Target, a TatD hydrolase from Sutterellaceae (possibly one domain of it): MTGMRLFDSHCHINSKEFDEDREEVIARMKESGLTGAVVIGCEDPELKPLRALLSQHPGYLWGAWALHPEYQDVDHEPTVEEICSANADPNFVAVGETGLDYYWHKPPCPWQVERFLRHIEAAKRLGKPLIIHARDAESEAVDILKSENAGETGFVLHCFSSTAEVAKKALDAGGMIGINGNMTFKRSVAIQDACAAIPMDRILAETDCPYLAPVPKRGRRNEPSFVAYTVAKIAALHQIAAEEAARMTEANARRFFRLPPPVSGE

Starting nanobody: QVQLVETGGGLVQPGGSLKLSCAASGSTFSIYVMGWYRQAPGKQRELVATMSTFSGIKSEDSVKGRFTISRDNAKNTVYLQMNSLKPEDTAVYYCNAAGDVDRDYDYWGQGTQVTVSS

Predicted complex (target, then binder):
Amino acid sequence: MTGMRLFDSHCHINSKEFDEDREEVIARMKESGLTGAVVIGCEDPELKPLRALLSQHPGYLWGAWALHPEYQDVDHEPTVEEICSANADPNFVAVGETGLDYYWHKPPCPWQVERFLRHIEAAKRLGKPLIIHARDAESEAVDILKSENAGETGFVLHCFSSTAEVAKKALDAGGMIGINGNMTFKRSVAIQDACAAIPMDRILAETDCPYLAPVPKRGRRNEPSFVAYTVAKIAALHQIAAEEAARMTEANARRFFRLPPPVSGE
Amino acid sequence: QVQLVETGGGLVQPGGSLKLSCAASGSTFSIYVMGWYRQAPGKQRELVATMSTFSGIKSEDSVKGRFTISRDNAKNTVYLQMNSLKPEDTAVYYCNAAGDVDRDYDYWGQGTQVTVSS
Repeated sequence: MTGMRLFDSHCHINSKEFDEDREEVIARMKESGLTGAVVIGCEDPELKPLRALLSQHPGYLWGAWALHPEYQDVDHEPTVEEICSANADPNFVAVGETGLDYYWHKPPCPWQVERFLRHIEAAKRLGKPLIIHARDAESEAVDILKSENAGETGFVLHCFSSTAEVAKKALDAGGMIGINGNMTFKRSVAIQDACAAIPMDRILAETDCPYLAPVPKRGRRNEPSFVAYTVAKIAALHQIAAEEAARMTEANARRFFRLPPPVSGE
Repeated sequence: QVQLVETGGGLVQPGGSLKLSCAASGSTFSIYVMGWYRQAPGKQRELVATMSTFSGIKSEDSVKGRFTISRDNAKNTVYLQMNSLKPEDTAVYYCNAAGDVDRDYDYWGQGTQVTVSS
């Protein structure tokens, strides 16, 4: 037995950084005990290749699509109907990555809020949860999610980089918290304190690969198999065994994304 | 492991232009937030401009409209186009590659001198 049962709740293995070795990366996922991953598309040109990748790995790779909040001045803002159509296939298990980014775009950003609201409406129509990007905007993003009742179908604050107080606000609104490799960094004391305070059943483990490789893999291209290092740190902060934290976060992901149980290997 | 080498510095008159280049090697370039910092004599190193892995650009107010950051991922290079240079822009300019929000694990070049004087 490998002893580890893992899930990467947020990755970009569809990105060009993996074009030369994507199949080897997926092989390492399976060898490391990953039972699946959610692969994220962030703009229109990614959608067709994302669908192709998911179809090559049925029951193992799942998808989500949205127009990322960082993209300003796009040629076409997707309508609610277009977002629904993009995510309609059962292999698409969430609407995301959507939300607010006030780090790269100084507020006010009404175009981000309008885009965010369209994605929230699409998720409601589909009955699918949301994957949320929030940077220097976490409190406002949660306020919008709460006012839209997004906790009913579910949402996750992906790549959490804030405080325990912000995490509590999101949890109180019915959200989940996405913990990735940045939490393992020496300077990430506030994120580590928040992680320790979040109940284990509200944590999703993720990589956000190719970005933000966890300790001790810093400086390398991140990949989904490295989620094991983030899970080990989660386990240490919660004072539980790494195998237990892996099982719990994998189960959290399957519940949140409404995934079927893993085929065989029970 | 990213290695960064800056070029393009020099002596220029006020109102002049320079284009700095920073060549990166040793790792996947596109996964880093790339930035330019500067340090004038007797001052702390300060941000000039930074560029996200996506499309975000952030510049200090004092250089907005005059300095433009750009990147060419195919050449593993980040640029700083500096126009309308002022004596106050005199500094050593450093290239930085960082894992976004986490200044805890980043890479620095050796720096290139920019001197703006008559």

The site consisted mostly of target loops. The binder's CDR1 met target Glu17, Pro210 and Tyr211; CDR2 lay against Glu70, Tyr71 and Trp104; and CDR3 reached Arg135, Phe185, Arg187 and Arg218. Numbering is sequential along each chain, not an antibody scheme.

All structures and binding outcomes were computed, not measured. Each variant was built on the best design so far, called the reference, and compared with it.

## V33D and S52W

The V33D/S52W variant's predicted affinity was far below the reference's. No reliable pose emerged. Binder Val33 and Ser52 had both rested against target Trp104, with Ser52 hydrogen-bonding to Glu70. A charge beside the indole or a bulky ring replacing serine could each have disrupted that fit.

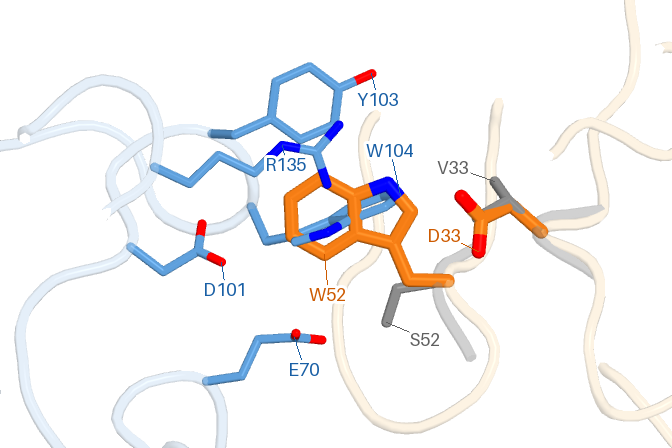
V33D and S52W, laid onto the earlier pose near target Glu70 and Trp104, with old side chains gray, new ones orange and target residues blue. These views use one predicted model apiece and draw its polar contacts as dashes; only those that persist from model to model count as bonds in the text.

## K58Y and V101P

With K58Y and V101P, modelled binding was diminished. Binder Tyr58 kept contact with target Trp104 but exchanged Tyr103 for Lys106. Pro101 gained a backbone hydrogen bond to target Arg135, while binder Asp100 and Asp102 lost their salt bridges to Arg135 and Arg218. Proline may have reshaped CDR3.

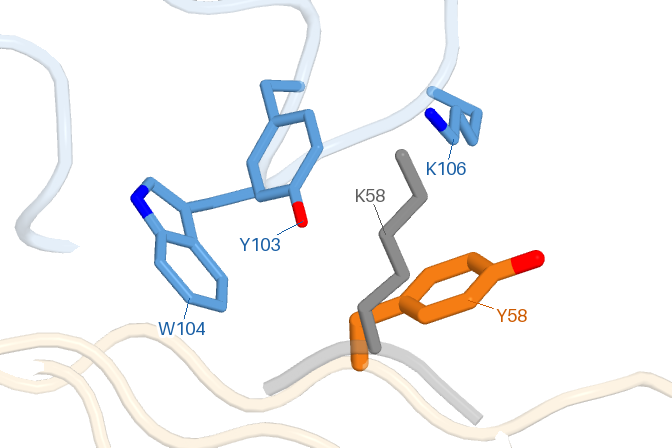
K58Y beside target Tyr103, Trp104 and Lys106.

## D102M

Relative to the reference, D102M was predicted to favor complex formation, and this variant became the reference. Binder Asp102 had contacted target Phe185 and paired with Arg218, whereas methionine only grazed Ser161. The benefit was probably indirect: binder Asp100 now packed against target Leu212, and Val101 against Tyr103 and Trp104.

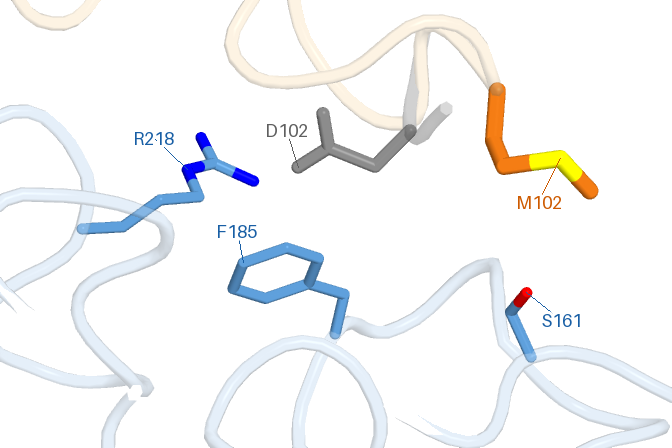
D102M near target Ser161, Phe185 and Arg218.

## T28Q and D100H

T28Q with D100H made the nanobody a much looser predicted partner, without a dependable pose. Binder Thr28 had been peripheral, while Asp100 lay against target Leu212. Replacing that small acid with a ring near target Arg135 was the likelier cause, though neither substitution was tested alone.

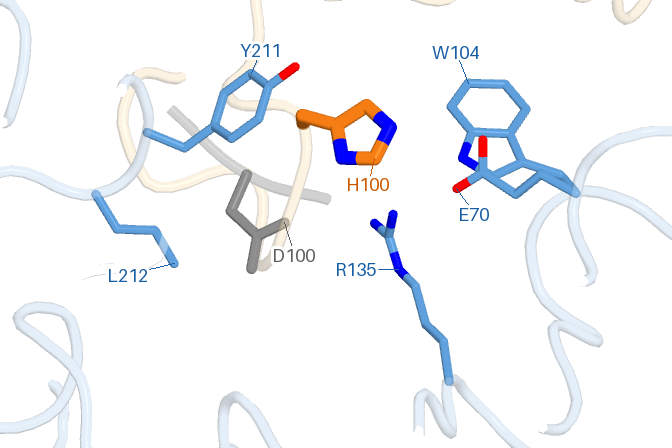
D100H near target Arg135, Tyr211 and Leu212.

## F54G and Y105E

Computed affinity for the F54G/Y105E variant was much lower. Binder Phe54 had nestled among target Cys42, His68, Glu70, Tyr71 and Tyr211; glycine merely brushed Glu70. Binder Tyr105 had covered target Phe185, Arg218 and Gly219, where glutamate held no lasting contact. Removing both rings probably cost too much packing.

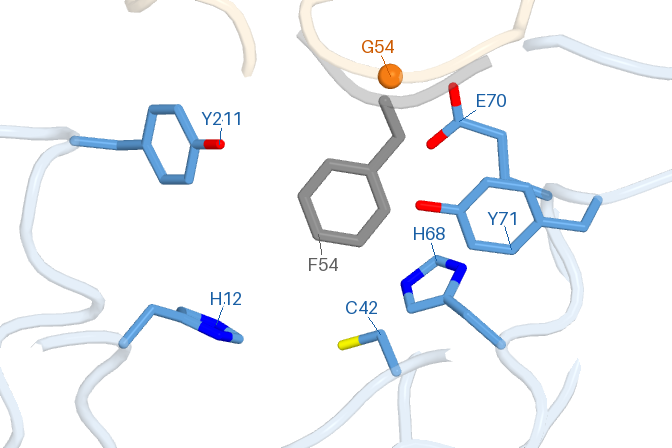
F54G among target Cys42, His68, Glu70, Tyr71 and Tyr211.

## I31Y, G56D and D100G

Together, I31Y, G56D and D100G sharply reduced predicted binding. The pose was too uncertain to interpret. Binder Ile31 had packed against target Pro210 and Tyr211, Gly56 had hydrogen-bonded through its backbone to Glu70, and Asp100 had touched Leu212. Crowding, repulsion from Glu70 and a looser CDR3 were all plausible.

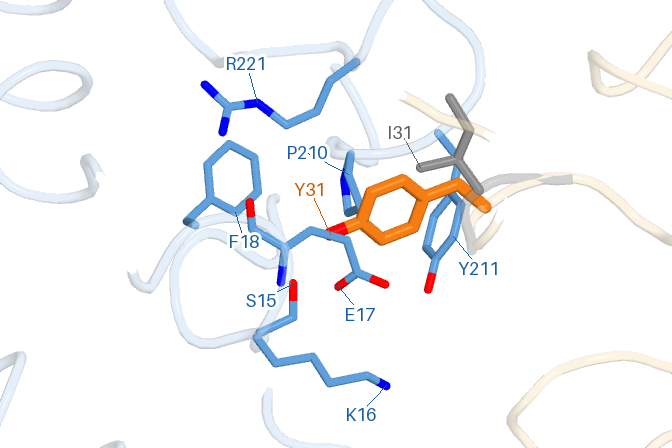
I31Y, laid onto the earlier pose near target Glu17, Pro210 and Tyr211.

## S52D, G56L and I57L

S52D, G56L and I57L strongly disfavored the modelled complex. No convincing pose was found. Binder Ile57 had hardly touched the target, but Ser52 and Gly56 had both hydrogen-bonded to its Glu70. Aspartate would have faced a like charge there, and leucine may have strained the turn.

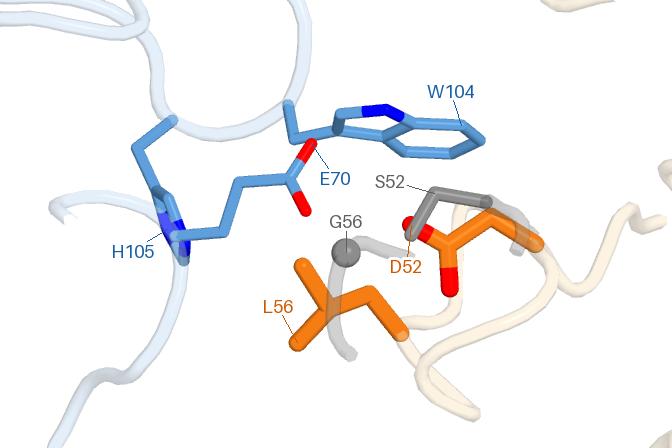
S52D and G56L near target Glu70, Trp104 and His105.

## S52A and G56Y

A nanobody carrying S52A and G56Y was expected to be a far weaker partner. Its placement was again unresolved. Alanine removed the hydroxyl that had bonded to target Glu70, and tyrosine added bulk where the binder's backbone had approached that same residue. Either could have been responsible.

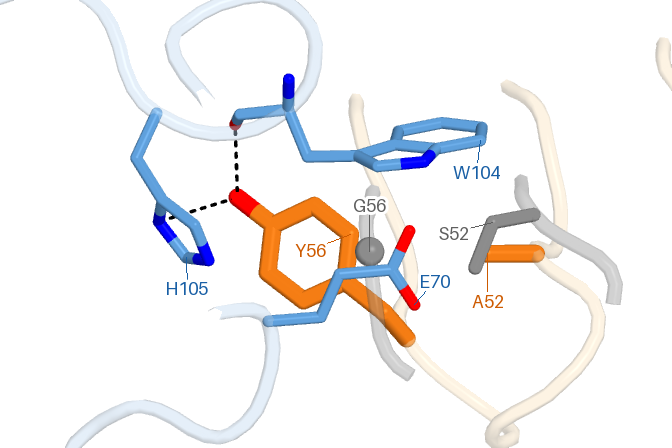
S52A and G56Y beside target Glu70, Trp104 and His105.

## G99Q and D104W

The G99Q/D104W variant's predicted affinity was about the same as the reference's, and it was not kept. Binder Gln99 packed against target Leu212, which glycine had only skimmed. Binder Trp104 extended aspartate's contact with target Phe185 to Arg187, Ser188 and Ile191. Binder Asp100 lost Leu212, however, perhaps offsetting the added packing.

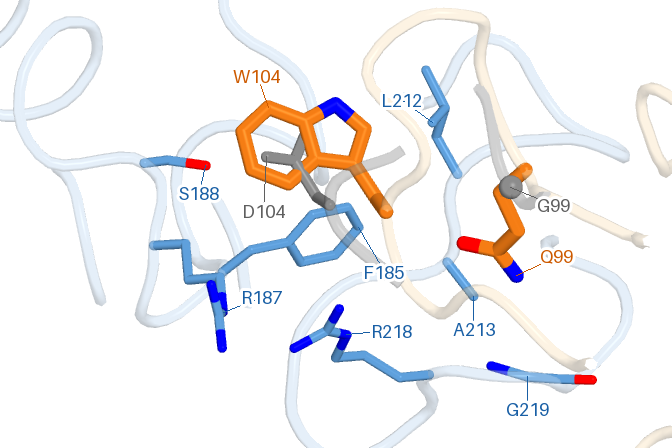
G99Q and D104W near target Phe185, Arg187, Ser188 and Leu212.

## S30G, G56K and G99L

Computed binding fell steeply with S30G, G56K and G99L. No trustworthy pose remained. Glycine removed binder Ser30's hydroxyl, which had bonded to target Glu17, and leucine added bulk near target Leu212. Lysine's charge might have suited target Glu70, but every variant replacing binder Gly56 fared similarly, suggesting a need for glycine itself.

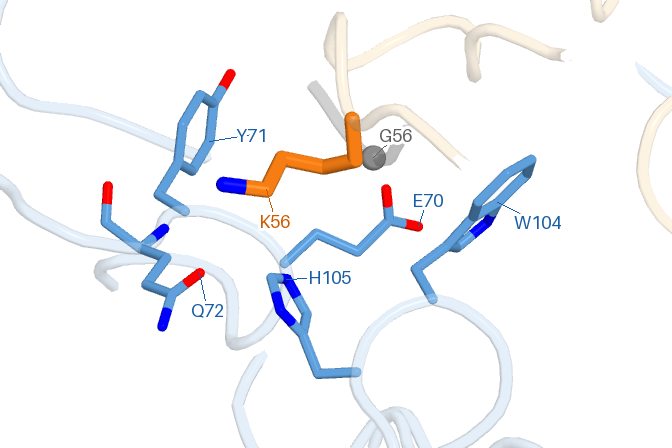
G56K near target Glu70, Tyr71 and Trp104.

## T53W and V101W

T53W with V101W was predicted to disfavor association heavily. Binder Trp53 touched target Tyr211, as threonine had. Trp101 left valine's target partners, Tyr103, Trp104 and Arg135, for Ser161, Asn182, Phe185 and Ile191, and hydrogen-bonded to Ser188. Binder Ser27, Phe54 and Asp100 lost contacts, so the large rings may have unseated neighboring loops.

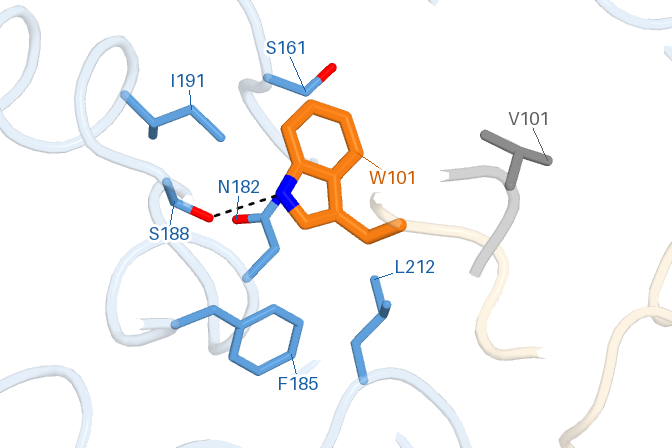
V101W near target Ser161, Asn182, Phe185 and Ile191, with the old binder laid onto the new pose.

## V101Y, M102D and Y105L

V101Y, M102D and Y105L gave a tighter predicted partner, which became the reference. Binder Tyr101 gave up target Tyr103 and Trp104 but hydrogen-bonded to Arg135 and packed against it, Cys159, Ser161 and Leu212. The restored Asp102 regained target Phe185 and Arg218, while Leu105 kept only Gly219. Binder Asp104 also formed a salt bridge with target Arg187.

Tyrosine's combination of ring and hydroxyl plausibly suited this partly polar patch, although no substitution was isolated. The return to aspartate suggested that methionine's earlier advantage depended on its neighbors.

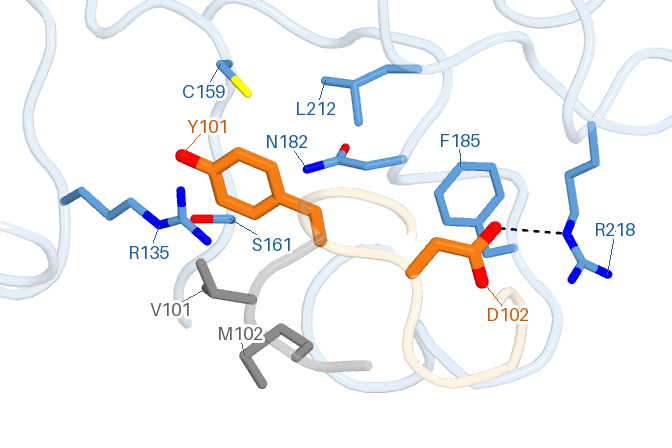
V101Y and M102D near target Arg135, Cys159, Phe185 and Arg218, with the old binder laid onto the new pose.

## S30R and F54Y

The S30R/F54Y variant had lower computed affinity than the reference. Binder Arg30 replaced serine's hydrogen bond to target Glu17 with a salt bridge and also bonded to Lys16's backbone. Tyr54 retained phenylalanine's contacts except target Tyr211. That loss alone did not clearly explain the result.

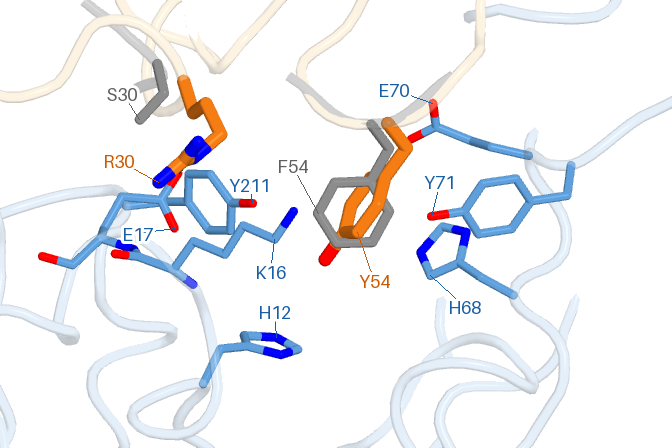
S30R and F54Y near target Lys16, Glu17, His68, Glu70 and Tyr211.

## T53V and F54R

With T53V and F54R, predicted binding was enhanced, and both were kept. Binder Val53 preserved threonine's contact with target Tyr211. Arg54 relinquished target Cys42 and Tyr211 but still packed against His68, Glu70 and Tyr71, and formed a salt bridge with Glu97. Binder Ser55 gained a backbone hydrogen bond to target Glu70. A long cation probably suited this acidic pocket, though valine may have contributed.

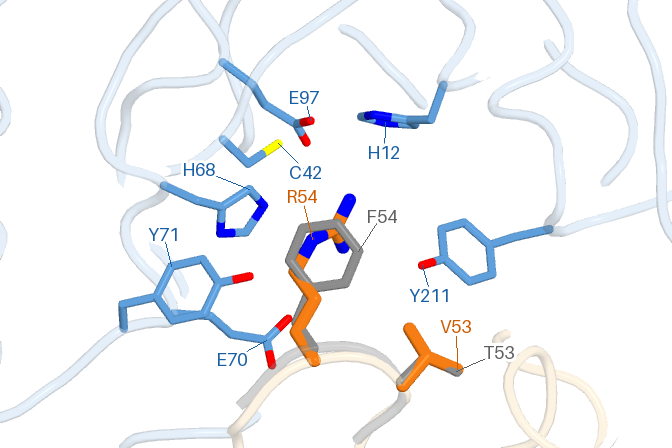
T53V and F54R near target His68, Glu70, Tyr71, Glu97 and Tyr211.

## The resulting design

The best design overall: QVQLVETGGGLVQPGGSLKLSCAASGSTFSIYVMGWYRQAPGKQRELVATMSVRSGIKSEDSVKGRFTISRDNAKNTVYLQMNSLKPEDTAVYYCNAAGDYDRDLDYWGQGTQVTVSS

It differed from the start by T53V, F54R, V101Y and Y105L, and was predicted to bind far better, with a confidently modelled interface.

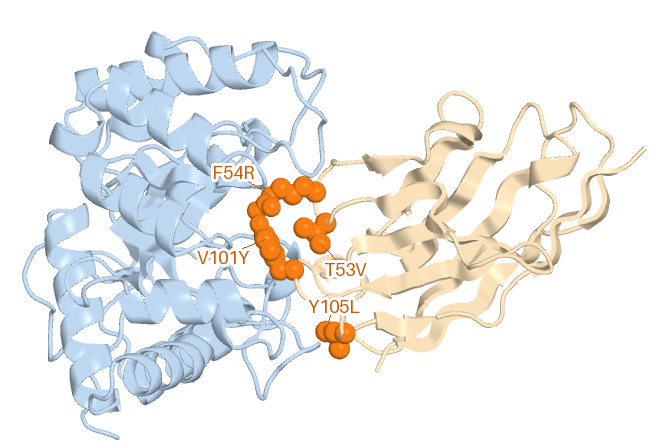
The final complex, with the target pale blue, the binder pale orange and side chains differing from the start as orange spheres.

## What the predictions favored

In CDR2, the predictions favored binder Ser52 and Gly56 hydrogen-bonding to target Glu70, a compact residue at 53 against Tyr211, and arginine at 54 reaching Glu97. Binder Val33, Thr50 and Lys58 packed around target Trp104. In CDR1, Ser30 bonded to target Glu17, and hydrophobic Ile31 covered Pro210 and Tyr211.

In CDR3, they favored tyrosine at 101 beside target Arg135, with binder Asp100, Asp102 and Asp104 pairing with target Arg135, Arg218 and Arg187, respectively. The charges at 102 and 104 appeared negotiable, and leucine sufficed at 105.

Variants that replaced binder Ser52, Gly56 or Asp100, emptied position 54, or put tryptophan at 53 and 101 had much weaker predicted binding. These changes all came in combinations, so each warning is provisional, but the predictions argued most consistently against disturbing the CDR2 turn around target Glu70.